Mutations in a minibinder against a Flavobacteriaceae zinc transport system substrate-binding protein

Target sequence: MKHLILTFSLLAIVSCKDNKQQDTKTETVEHATETHNEHHEHEASSVYANAWTNDILLNNGSKWQADKTTNEGVQKIQNTINTHTASTLEEFHKLAQQLNDEKNYVVKNCSMEGPSHDNLHVWLHPLIEKINALLKVETVEDASRLEKSIKENVNAYSTYFQ

Starting minibinder: QRYRERIRRIFYRIWRLVKEVGSEPALEFYFRLFEIARRKDGERFYERFIRMLLRFERRVARRLQ

This is the structural model for those sequences.
């Protein structure tokens, strides 16, 4: 391994001991305090968007092969999000519960491995966060924004998986 | 390269446990670790990260006992 230098990780520990410059810790502490407030803002905006599309990869220009049970579970989610008629807050919470149950089916039954598994998780993680937000949403306006974001997330599956 | 394969295999073992436990906090922590692994690199990072993954694996596995 060219990076056999890391067999000297113990030496790096010694170097850290000699290094008195841990001033980034001061920035880290201040950033952590600010992060609490920023964390709320980032969570709200990220669930309304699909930034994960910047992170997901194709399989050398082609779609990843998903297993049968994953595709079946995603199809249930697709059917639900594309045919629902929710318009009230209560109806959106019921939609969210159904999406959550269908998401749990995908989680339980996925047995994909390797890079396809990794990229499935890039797609799946933000969807889970959006469903959790929809379960807790307090206004129809925000529910509608989440529903749009969820629908875009779900319908993008067929761009990356087959 | 060997570190990435090992980490992937450990993540897959943890995934099997997490989906069996069915705990939302465990699933959230799994994805938090998954995001870290995607963004970080370096042999020193991988060695520390593997130890943390193995600890998490043991903790999740105990929940199934």

The site was mostly helical, with a loop spanning target C110 to G114. Binder helix 1 met it through R8, Y12, W15 and K19, and helix 2 through E24, L27, Y30, F31, F34, E35 and R38. All structures, and all judgements of whether binding rose, fell or held, were computed rather than measured. Each round mutated the baseline, meaning the best binder so far.

Round 1. For binding to the target, F31->Q with R38->S was predicted to be severely detrimental. F31 had rested against target H121, L124, H125 and I128, while R38 had formed a salt bridge with target D55 and touched V122. No reliable complex emerged, perhaps because polar replacements offered neither the hydrophobic cover nor the charge.

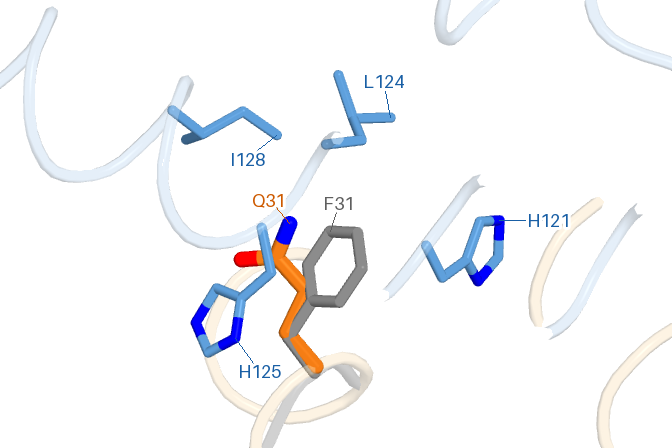
F31->Q, overlaid on the baseline pose, near target H121, L124, H125 and I128, with the old side chain gray, the new one orange and target residues blue. Here and below, any dashes link polar atoms that lie close in one sampled model; the description keeps to bonds found in a majority of the models.

Round 2. The K19->E, Y30->N variant, modelled with the target, was seemingly a much weaker binder. K19 had lain along target V107 and K108 and hydrogen-bonded to the C110 backbone, a bond glutamate cannot donate. Y30 had packed against and hydrogen-bonded to target H121. The variant could not be placed reliably, and either mutation might have been responsible.

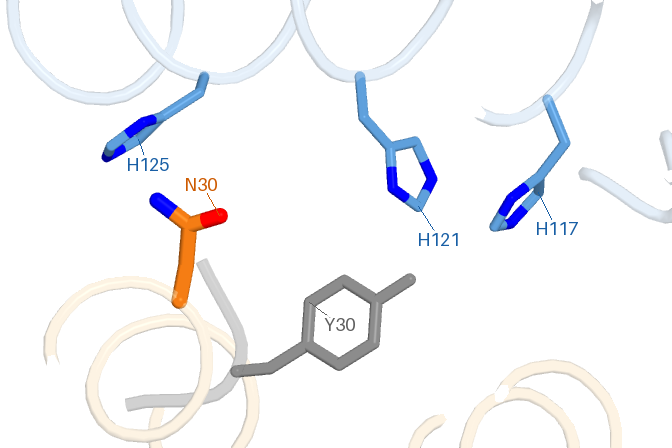
Y30->N, overlaid on the baseline pose, near target H117, H121 and H125.

Round 3. Our model suggested that L27->Y, E35->Y and R38->K together greatly hindered recognition of the target. L27 had contacted target V107, and E35 had hydrogen-bonded to target H125. The tyrosines added bulk, while lysine kept arginine's charge without its broad hydrogen-bonding group. With no dependable pose, these effects could not be separated.

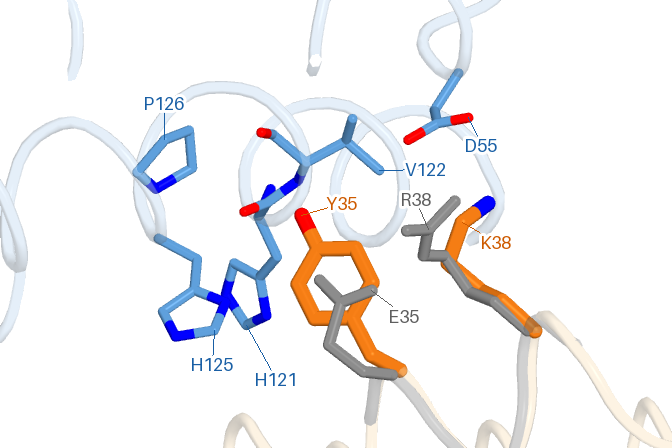
E35->Y and R38->K, overlaid on the baseline pose, near target D55, V122 and H125.

Round 4. For binding, R2->T, E20->L and E35->S were predicted to be jointly neutral, and were not kept. The helix 1 positions, 2 and 20, had no stable target contact before or after. In a shifted pose, S35 only grazed target H125, suggesting that the E35 hydrogen bond was dispensable.

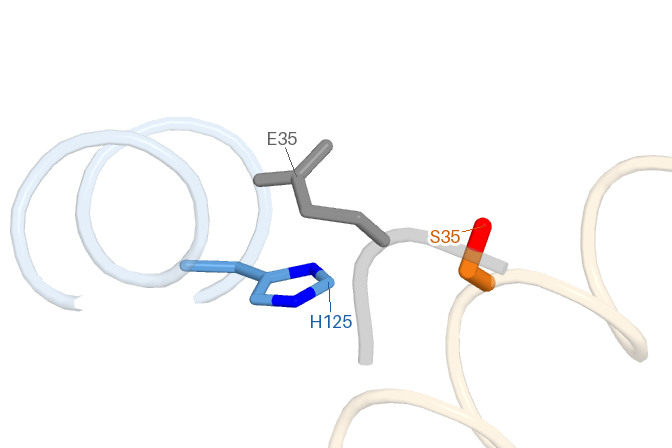
E35->S beside target H125.

Round 5. The modelled K19->L, R44->L, E47->F variant appeared to bind far more weakly. L19 still touched target V107 but lost K108 and the C110 backbone bond. The binder shifted, bringing R8 against target D118 while L27 left target V107 and F31 left target L124. The helix 3 positions, 44 and 47, stayed off the interface, so losing lysine's reach and amine was the likeliest cause.

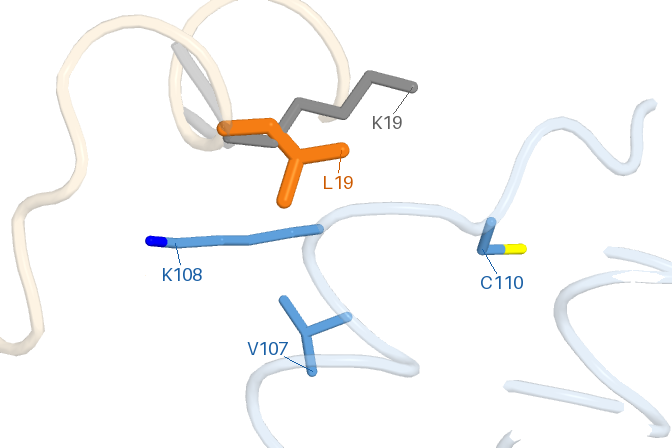
K19->L near target V107, K108 and C110, with the old binder overlaid on the new pose.

Round 6. Our model suggested that L27->V, R38->V and E43->I hindered recognition. The binder took a different pose, in which V27 only brushed target V107 and I128, and V38 skimmed target V122 with no bridge to D55. Both valines were probably too short. Position 43, in helix 3, made no lasting contact in either form.

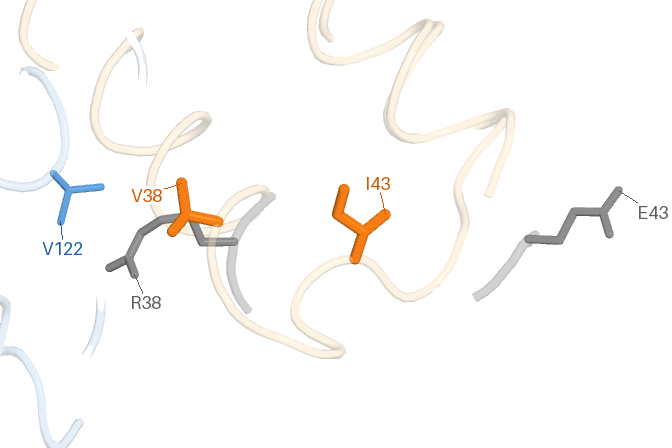
R38->V and E43->I, with target V122 drawn and the old binder overlaid on the new pose.

Round 7. For binding, F31->H with F34->N was predicted to be strongly detrimental. F34 had covered target D118, H121 and V122, next to the patch under F31. No credible complex was obtained, consistent with this surface preferring nonpolar rings to polar side chains.

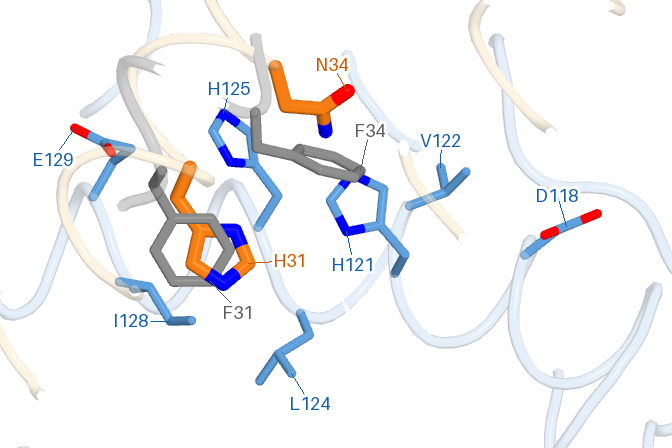
F31->H and F34->N near target D118, H121, V122, L124, H125 and I128.

Round 8. The F31->L, R38->L variant, modelled in complex, was seemingly a weaker binder. L31 retained target H121 and H125 but no longer reached L124 or I128, and L38 scarcely met target V122 and lacked the D55 bridge. As the pose moved, binder E28 gained a hydrogen bond to target N132 and K19 slipped off target K108. Hydrophobicity alone apparently could not replace size and charge.

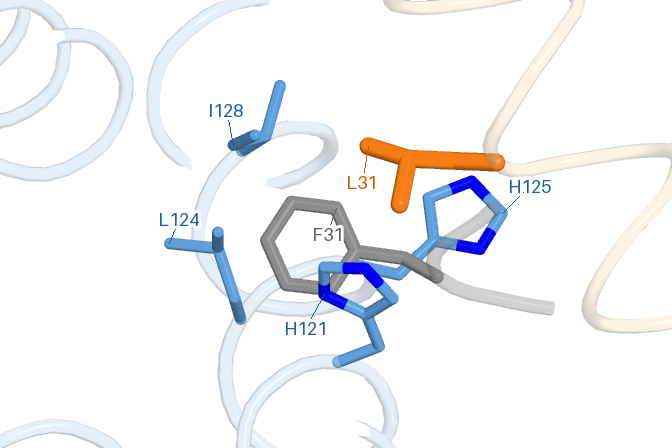
F31->L near target H121, L124, H125 and I128.

Round 9. Our model suggested that W15->L with R44->Y severely hindered recognition, leaving no trustworthy pose. The W15 indole had spanned target V107, H117 and H121, probably too wide an area for leucine. R44 had made no stable contact, although an indirect effect was not excluded.

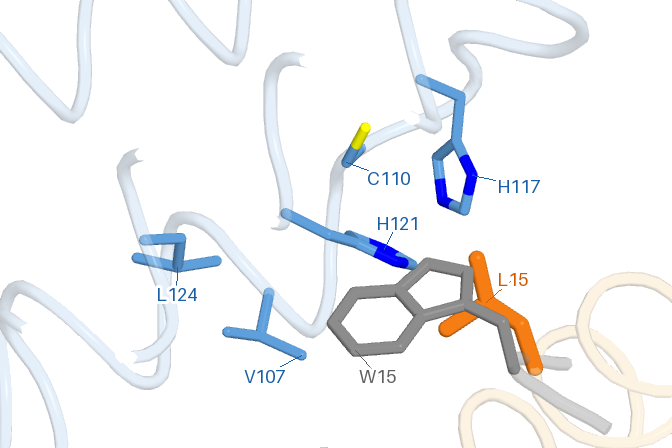
W15->L near target V107, H117 and H121.

Round 10. For binding, E35->D with E43->D was predicted to be neutral, and the baseline was unchanged. After a shift in pose, the shorter D35 still hydrogen-bonded to target H125 but no longer packed against it. D43 remained off the interface. As in round 4, position 35 tolerated a small polar residue.

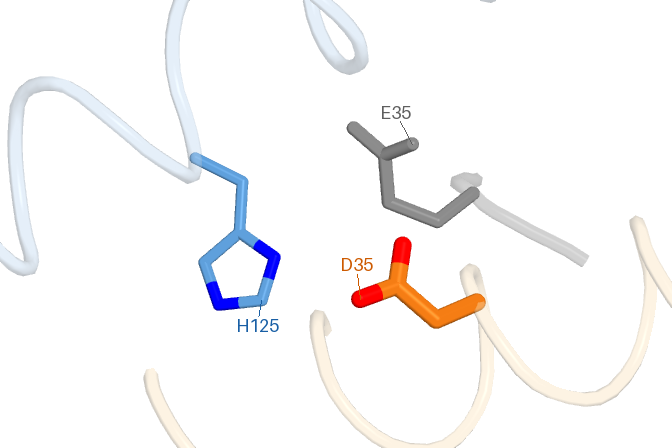
E35->D beside target H125.

Round 11. The modelled R2->Y, F34->L, R44->Q variant seemed a far weaker binder and had no reliable placement. Of these positions, only 34 had consistently touched the target. Together with round 7, this suggested that target D118, H121 and V122 were best covered by a ring.

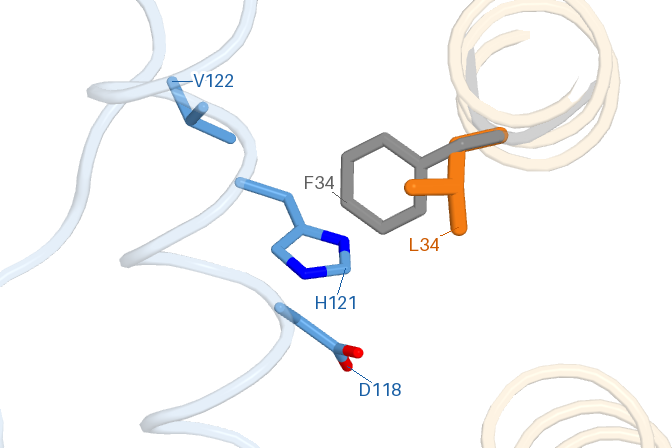
F34->L, overlaid on the baseline pose, near target D118, H121 and V122.

Round 12. Our model suggested that Y12->E with P25->E enhanced recognition, and this variant became the baseline. Y12 had hydrogen-bonded to target E113. E12 still packed against that residue, despite their like charges, and accepted a hydrogen bond from the target G114 backbone. The pose shifted and binder R16 formed a salt bridge with target E113, possibly offsetting the repulsion. E25, like the proline, made no steady contact but may have suited helix 2 better. Neither mutation was tested alone.

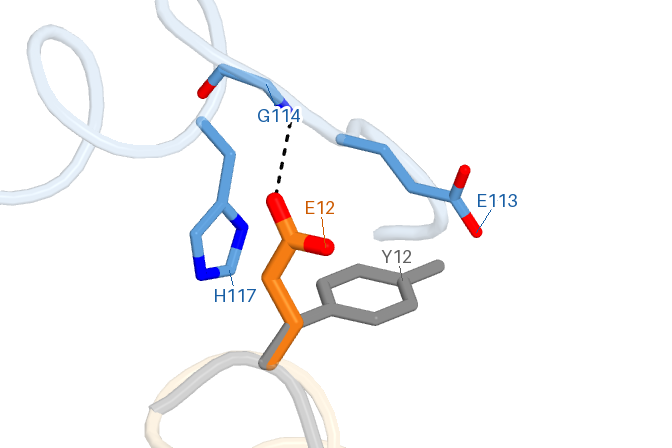
Y12->E near target E113, G114 and H117, with the old binder overlaid on the new pose.

Round 13. For binding, Y3->R with G42->D was predicted to be neutral, and neither was retained. Position 3, in helix 1, and position 42, in a loop, had no persistent contact before or after. A shift brought binder R8 against target P115 without evident benefit.

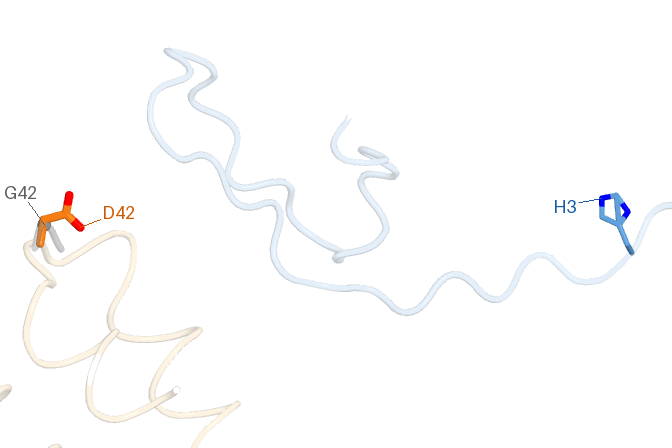
G42->D, with target H3 drawn.

Round 14. The R8->Y, F45->R variant, modelled in complex, appeared to bind more weakly. Y8 packed against target G114 and D118 and hydrogen-bonded to the G114 backbone, but the salt bridge to D118 was gone. The shifted pose also put binder E12 near that aspartate, so these acidic groups probably needed the arginine's positive charge. Position 45 stayed off the interface, though a charge there might have disturbed helix 3.

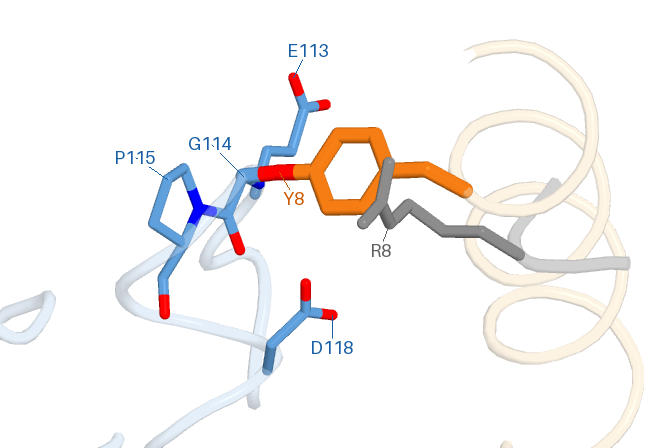
R8->Y near target E113, G114, P115 and D118.

Round 15. Our model suggested that L27->G, F31->Y and E35->R greatly hindered recognition, and no convincing complex formed. Glycine removed the side chain that had met target V107 and tends to destabilize helices. Tyrosine added a hydroxyl to the ring facing target L124 and I128, and arginine reversed the charge beside target H125. Any of these could have contributed.

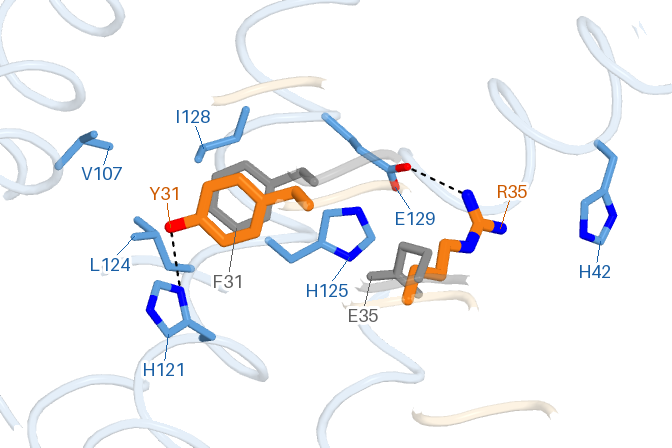
F31->Y and E35->R near target H121, L124, H125, I128 and E129.

Round 16. For binding, Q1->S, G22->E and F29->E were predicted to be jointly beneficial, giving a new baseline. G22, in a loop, had made no stable contact, whereas E22 formed a salt bridge with target K108. In the shifted pose, binder E20 also paired with that lysine, W15 hydrogen-bonded to the target C110 backbone, and K19 to target S111. Positions 1 and 29 stayed off the interface. Charge complementarity at target K108 was a plausible explanation, although G22->E was not isolated.

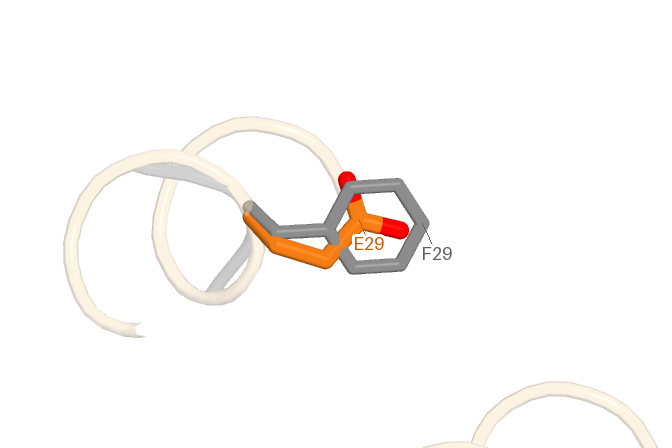
F29->E, with the old binder overlaid on the new pose and no target residue close enough to draw.

The best design overall came from round 16 and carried Q1->S, Y12->E, G22->E, P25->E and F29->E. It was predicted to bind far better than the starting design, with a confidently modelled interface.

Final sequence: SRYRERIRRIFERIWRLVKEVESEEALEEYFRLFEIARRKDGERFYERFIRMLLRFERRVARRLQ

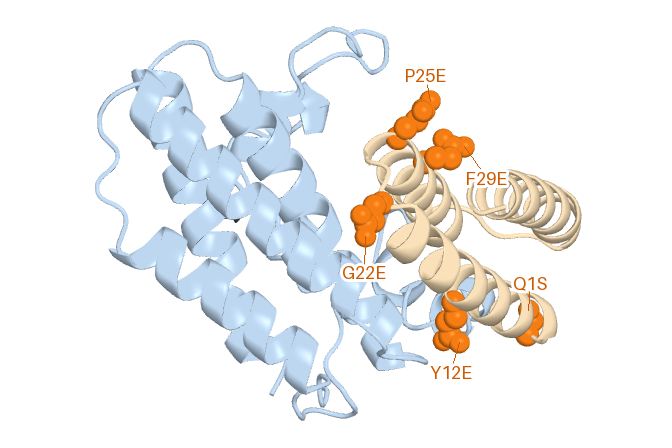
The final complex, with the target pale blue, the binder pale orange and side chains that differ from the start as orange spheres.

The predictions favored an aromatic center, with binder W15, Y30, F31 and F34 surrounding target H121 and extending to V107, V122, L124 and I128, and binder L27 adding to the cover of target V107. Around it, they favored long basic side chains: R8 for target D118, R38 for target D55, and K19 for the target C110 backbone and S111. Acidic residues suited the target's lysines, with E20 and E22 at K108 and E24 at K103, the last never varied. E12 was accommodated at the target G114 backbone, and position 35 accepted glutamate, aspartate or serine.

The predictions disfavored designs that shrank the central rings or made them more polar, resized L27, or replaced R8, K19 or R38, even with lysine at 38. Because every round combined mutations, these preferences remained inferences about individual positions.